The target was a helix-turn-helix domain from Eubacteriales.

Target sequence: MPNLKLKAERELKAVNQSEVAKYLGISPNTYWSKENGKTEFTISEAKKLAEYFGVSVMELFFNNLDNNKLTM

Starting nanobody sequence: DVQLVESGGGLVQPGGSLRLSCAASGFTSTISEMGWFRQAPGKEREFIGSIGVGSGRTFYAVSEKGRFTISRDNSKNTLYLQMNSLRPEDTAVYYCAADADRGGLLAYYWGQGTLVTVSS

Modelled complex:
């Protein structure tokens, strides 16, 4: 499932996936896979993205209903 | 595992106040951030705000107008949402959430939700 909040923040800042990938130190293909929910971000990557976009980790990654890993 | 249980929801009149609680249990030492979301009927789940466990730093959604306050009691691993000046549009299921470090990856946990109804 694509991370729509992350995509929206990236588009608002007018940067492409390649630029964000460079900030994280990963390839553009790796970033594409993570933004589209094919693979997971590390906690370090999530924190860097939150800082880059000026939001909390929770706001950036928890807006997506399919992100539940565990519940009661 | 981390478990989150919300409580404190109910029926309240417009202009009223309500305090929600969320008790965290299990491997709570792995939690780095806790927060609140809500989902109104027919709408997408909406971020309200969050608080860093160690730092106590709060974040609120840009749309938040200062009617809601997030706090946490470290000794009880309990997150609170104080809601004031409630309006009918605040009617929603309110969810507690936590993020945690699990093997270097971002893990996330949700509570079951507590219903808040604002109606005269």
């Amino acid at each position: 499932m694509p991370n729509l909040k992350l995509k929206a923040e990236r588009e608002l800042k007018a940067v492409n996936q390649s630029e964000v990938a460079k900030y994280l130190g990963i390839s553009p293909n790796t970033y594409w896979s993570k933004e589209n929910g094919k693979t997971e971000f590390t906690i370090s990557e999530a924190k860097k993205l939150a800082e880059y976009f000026g939001v909390s980790v929770m706001e950036l990654f928890f807006n997506n209903l399919d992100n539940n890993k565990l519940t009661m | 595992d981390v478990q989150l249980v919300e409580s404190g929801g109910g029926l309240v009149q417009p202009g009223g106040s309500l305090r929600l609680s969320c008790a965290a249990s299990g491997f709570t030492s792995t939690i780095s951030e806790m927060g609140w979301f809500r989902q109104a009927p027919g709408k997408e789940r909406e971020f309200i705000g969050s608080i860093g466990v160690g730092s106590g730093r709060t974040f609120y959604a840009v749309s938040e107008k200062g009617r809601f306050t997030i706090s946490r009691d470290n000794s009880k691993n309990t997150l609170y949402l104080q809601m004031n000046s409630l309006r009918p549009e605040d009617t929603a299921v309110y969810y507690c959430a936590a993020d945690a470090d699990r093997g270097g990856l971002l893990a996330y946990y949700w509570g079951q939700g507590t219903l808040v109804t604002v109606s005269s």

All structures and binding effects described here were computed, and experiments would be needed to confirm them.

## Design 1: E33H and Y108D

With E33H in CDR1 and Y108D in CDR3, the nanobody came out behind the starting design in the prediction. E33 had hydrogen-bonded to target S56 and the M58 backbone, while Y108 had rested against target F62. No reliable pose emerged, so the cost may have come from losing those bonds, putting a charge beside an aromatic ring, or both.

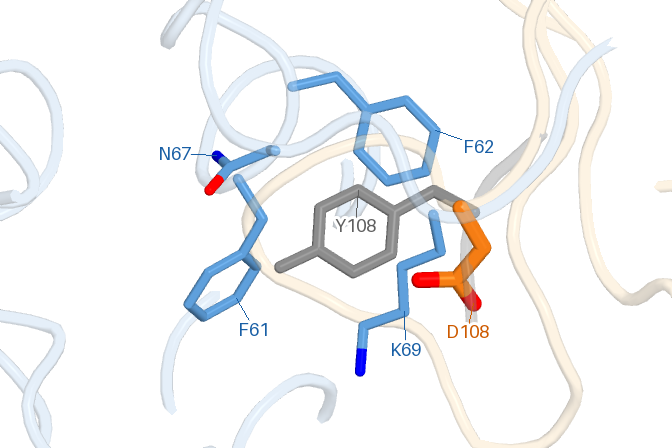
Y108D overlaid on the earlier pose, with the old side chain gray, the new one orange, and target F61, F62, N67 and K69 blue. Dashes in these pictures mark polar contacts in a single prediction; a bond that most other predictions lack is treated as absent in the text.

## Design 2: E33R and A97Y

Pairing E33R with the CDR3 substitution A97Y was expected to hurt. Both original residues had contacted target M58, and the variant could not be placed with confidence. Two bulkier side chains may have crowded that methionine, and the charge at binder position 33 was also reversed.

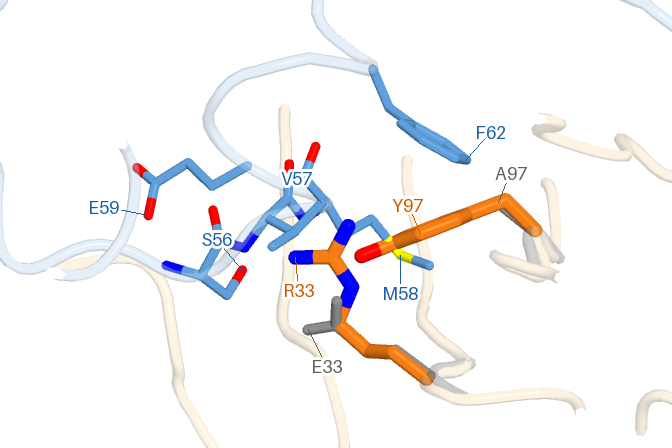
E33R and A97Y overlaid on the earlier pose, near target S56, M58 and F62.

## Design 3: A97M and A107L

The CDR3 substitutions A97M and A107L put this design behind the start in the prediction. A97 had sat against target M58, whereas A107 had no consistent partner. Methionine may have been too long for the space at position 97, but the uncertain pose left either substitution a possible cause.

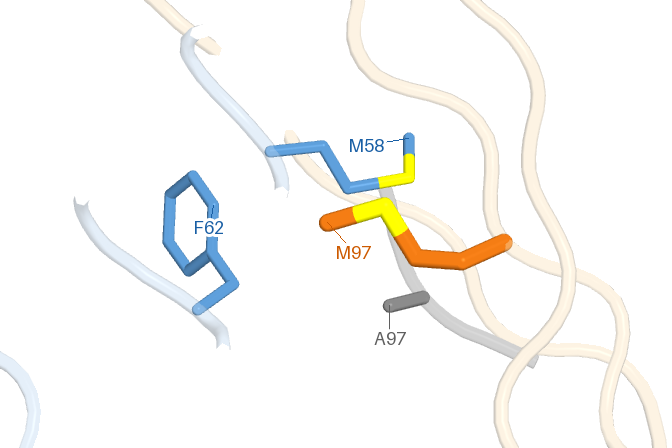
A97M beside target M58 and F62.

## Design 4: A97V and R102Y

A97V and R102Y, both in CDR3, were together expected to hurt. Replacing R102 removed a positive charge near target K69, normally a welcome change. Branched valine may have fitted poorly against target M58, though no dependable pose was available to show this.

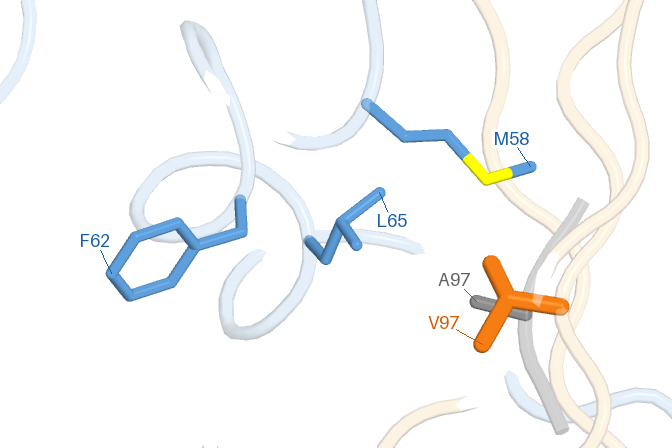
A97V with target M58, F62 and L65.

## Design 5: G35N and L105I

Combining G35N in CDR1 with L105I in CDR3 left the design far behind in the prediction. G35 had only grazed target M58, and L105 had skimmed target E40 to I43. The new binding mode was unresolved. Glycine has no side chain, so one possibility was that its position offered no room for asparagine.

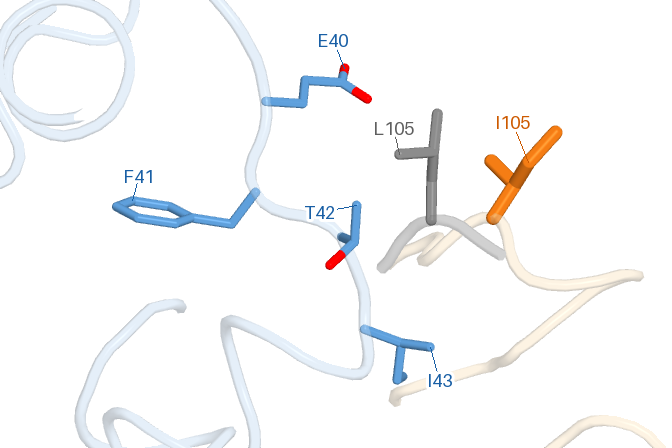
L105I overlaid on the earlier pose, along target E40, F41, T42 and I43.

## Design 6: A98M and Y109W

The design carrying A98M and Y109W in CDR3 came out about level in the prediction, and the start remained the running best. W109 leaned on target T71, where tyrosine had brushed target L70. The new methionine made only glancing contact with target M58 and F62. Binder E33 lost its hydrogen bond to target S56, perhaps offsetting any gain.

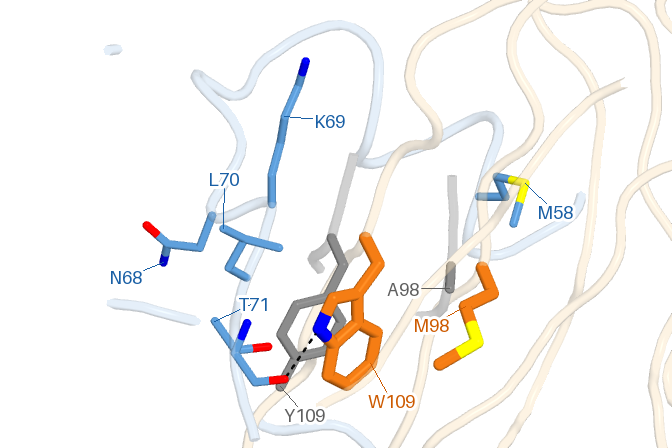
Y109W and A98M with target M58, L70 and T71.

## Design 7: G104Y and Y108D

G104Y with Y108D, both in CDR3, was expected to hurt badly. G104 had formed a backbone-to-backbone hydrogen bond with target I43, and Y108 had met target F62. The variant found no convincing placement. Tyrosine may have restricted a turn that glycine allowed, while aspartate could not supply the lost aromatic surface.

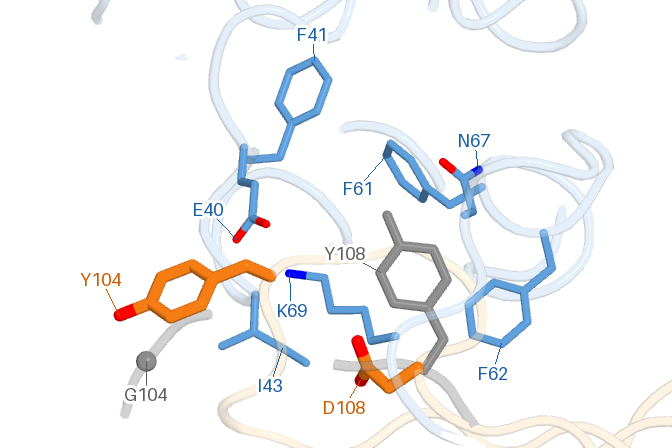
Y108D and G104Y overlaid on the earlier pose, near target I43, F61 and F62.

## Design 8: G35A and D99S

The prediction placed G35A in CDR1 plus D99S in CDR3 behind the running best. Both original residues had lain just within reach of target M58, and D99 also of target V57. Alanine added bulk and serine kept a polar group near these nonpolar residues, but without a trustworthy pose the cause stayed unclear.

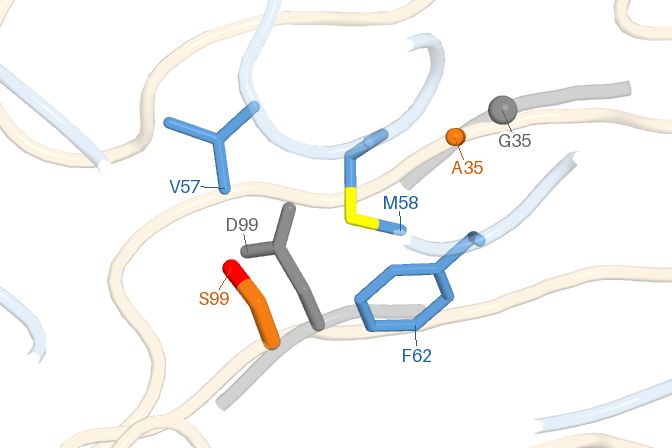
D99S and G35A near target V57, M58 and F62.

## Design 9: D99L and L105Y

With D99L and L105Y in CDR3, the design came out ahead in the prediction and became the running best. L99 settled against target V57 and F62, replacing a scarcely engaged charge with a hydrophobic side chain. Y105 lay along the target loop residues E40, F41 and T42, which leucine had only skimmed. Better packing at either site could have explained the gain, and both substitutions were carried forward.

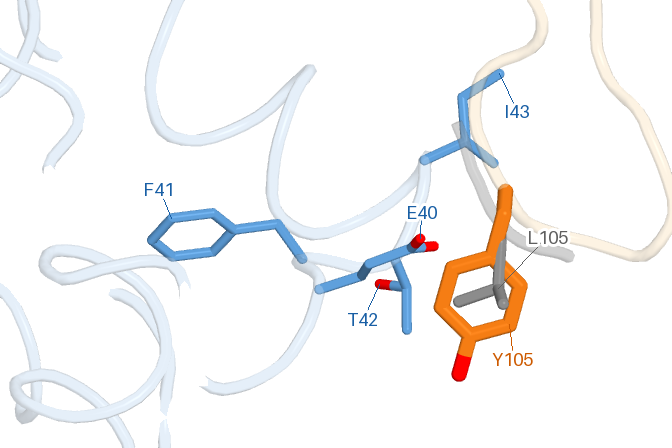
L105Y alongside target E40, F41, T42 and I43.

## Design 10: S50T and Y108S

Adding S50T in CDR2 and Y108S in CDR3 was expected to hurt substantially. T50 kept contact with target M58 but lost serine's hydrogen bond to target S56. S108 touched target L65 and bonded to the D66 backbone, giving up tyrosine's contact with target F61 and F62. These new interactions apparently did not compensate, even with binder L99 now reaching target M58.

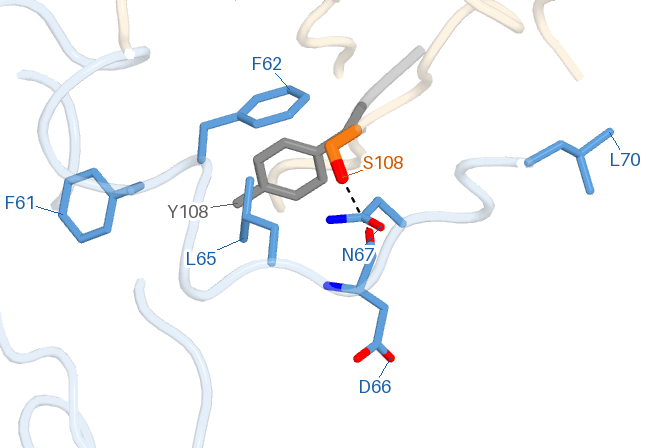
Y108S among target F61, F62, L65 and D66.

## Design 11: G35Y and L99V

G35Y in CDR1 and L99V in CDR3 together came out far behind in the prediction. The model could not settle on a pose. A tyrosine ring may have collided with target M58, and the shorter valine may have fallen short of target V57 and F62, which leucine had reached.

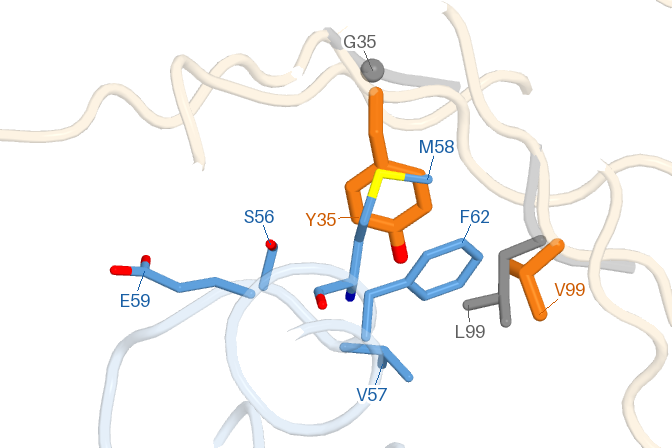
L99V and G35Y overlaid on the earlier pose, near target V57, M58 and F62.

## Design 12: E33A and L99N

The substitutions E33A in CDR1 and L99N in CDR3 were jointly expected to hurt. A33 lacked glutamate's hydrogen bonds and hardly reached target M58. N99 stayed against target F62 but lost target V57. A polar amide probably suited this hydrophobic patch less well than leucine, although the two effects were not separated.

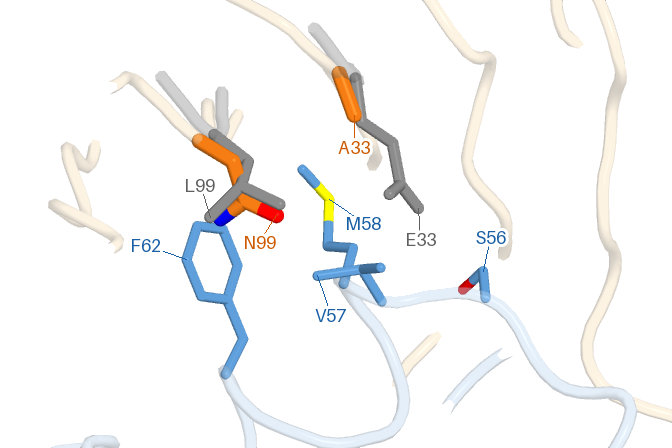
L99N and E33A with target S56, V57, M58 and F62.

## Design 13: Y105N and Y108D

Replacing two CDR3 tyrosines through Y105N and Y108D set the design behind in the prediction. N105 gave up target E40, F41 and T42 and merely brushed I43, while D108 exchanged target F61 and F62 for L65. The nanobody also shifted, gaining some contacts and losing others. Small polar side chains seemed unable to cover the surfaces the rings had occupied.

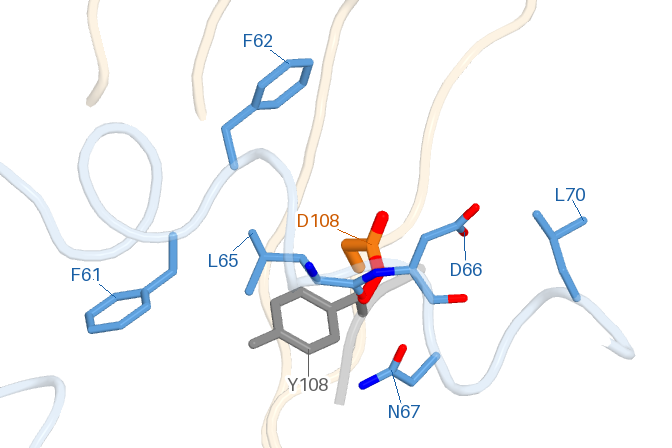
Y108D near target F61, F62 and L65.

## Design 14: G104R and A107P

In the prediction, G104R with A107P in CDR3 came out behind the running best. R104 preserved the backbone hydrogen bond to target I43, and proline, like alanine, had no lasting target contact. The pose moved, giving binder D101 a salt bridge to target K47 and binder Y108 a hydrogen bond to the target V57 backbone. Binder A97 and L99 both lost target F62, which may have outweighed those polar gains.

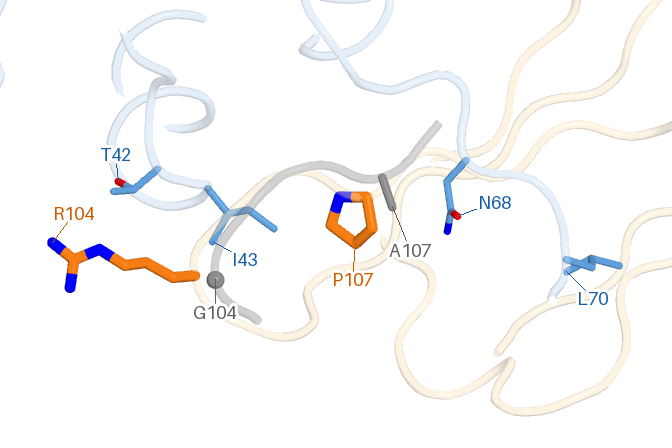
G104R and A107P with target T42, I43, N68 and L70.

## Design 15: E33R and L106I

E33R in CDR1 combined with L106I in CDR3 was expected to hurt severely. L106 had nestled among target I43, V57 and F61, where isoleucine's different branching might have fitted poorly. Arginine also could not accept hydrogen bonds as glutamate had near target S56 and M58. No credible pose distinguished these explanations.

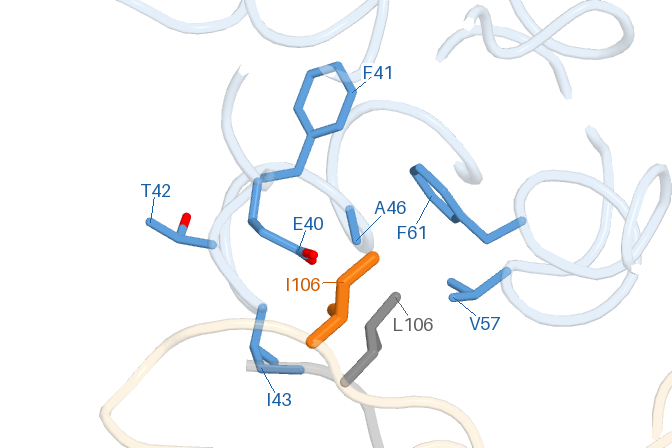
L106I among target I43, A46, V57 and F61.

## Design 16: E33K and A100E

The design with E33K in CDR1 and A100E in CDR3 fell far behind in the prediction, and its placement was uncertain. Lysine put a long, positive side chain where glutamate had bonded to target S56 and M58. A100E added a charge where alanine had grazed the hydrophobic target residue I43. Either could have been unfavorable.

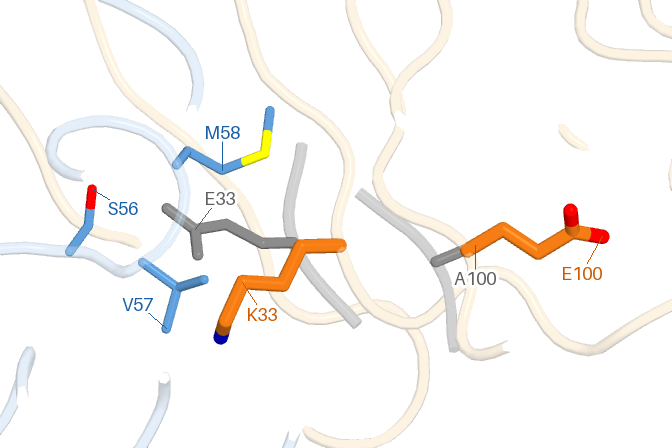
E33K and A100E with target S56, V57 and M58.

## Design 17: E33A and G52D

Together, E33A in CDR1 and G52D in CDR2 were expected to help, and both were kept in the new running best. A33 rested against target M58 without glutamate's hydrogen bonds, and D52 lightly touched target V57, where glycine had no regular contact.

Elsewhere, binder S32 gained a hydrogen bond to target K47, while binder F47 and L99 reached target S56 and I43, respectively. Binder F47 and A97 lost target M58, and binder L106 lost target V57. The benefit may have come from this resettling, and could not be assigned to one substitution. E33A's presence here suggested that L99N had been the likelier liability in design 12.

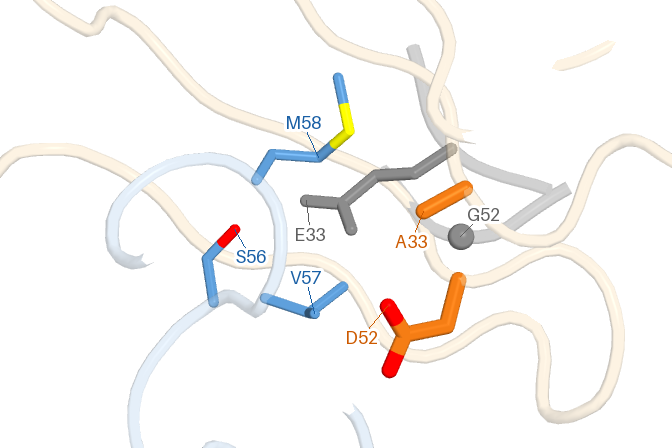
E33A and G52D near target S56, V57 and M58.

## The final design

Design 17 was the best overall, carrying E33A, G52D, D99L and L105Y. It came out far ahead of the start in the prediction, with moderate confidence in the modelled interface.

Final sequence: DVQLVESGGGLVQPGGSLRLSCAASGFTSTISAMGWFRQAPGKEREFIGSIDVGSGRTFYAVSEKGRFTISRDNSKNTLYLQMNSLRPEDTAVYYCAALADRGGYLAYYWGQGTLVTVSS

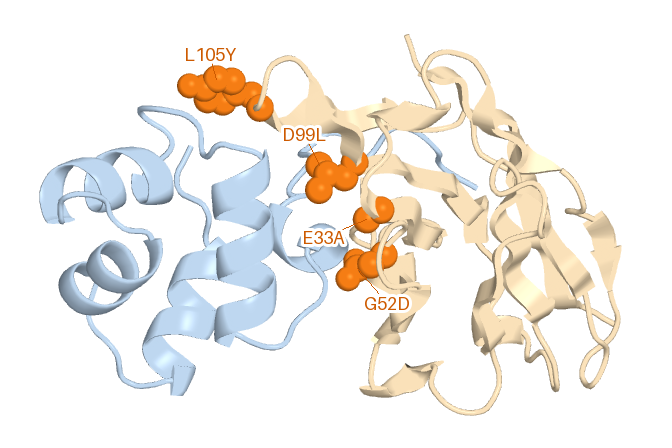
The final complex, with the target pale blue, the binder pale orange, and side chains that differ from the start as orange spheres.

## What the target wanted from a binder

The predictions favored hydrophobic and aromatic CDR3 side chains: L99 against target I43, V57 and F62, Y105 along target E40 to T42, L106 against target I43, A46 and F61, and Y108 against target F61 and F62. Framework F37 and W110 also covered target F62. Small residues were favored at binder positions 33, 35 and 97, around target M58 and F62. Hydrogen bonds joined binder S32 to target K47, binder S50 to target S56, and the backbones of binder G104 and target I43.

The predictions disfavored designs with histidine, lysine or arginine at binder position 33, larger residues at 35 or 97, replacements for G104, or small polar residues at 99, 105 or 108. Because substitutions always came in pairs, each of these preferences remained an inference.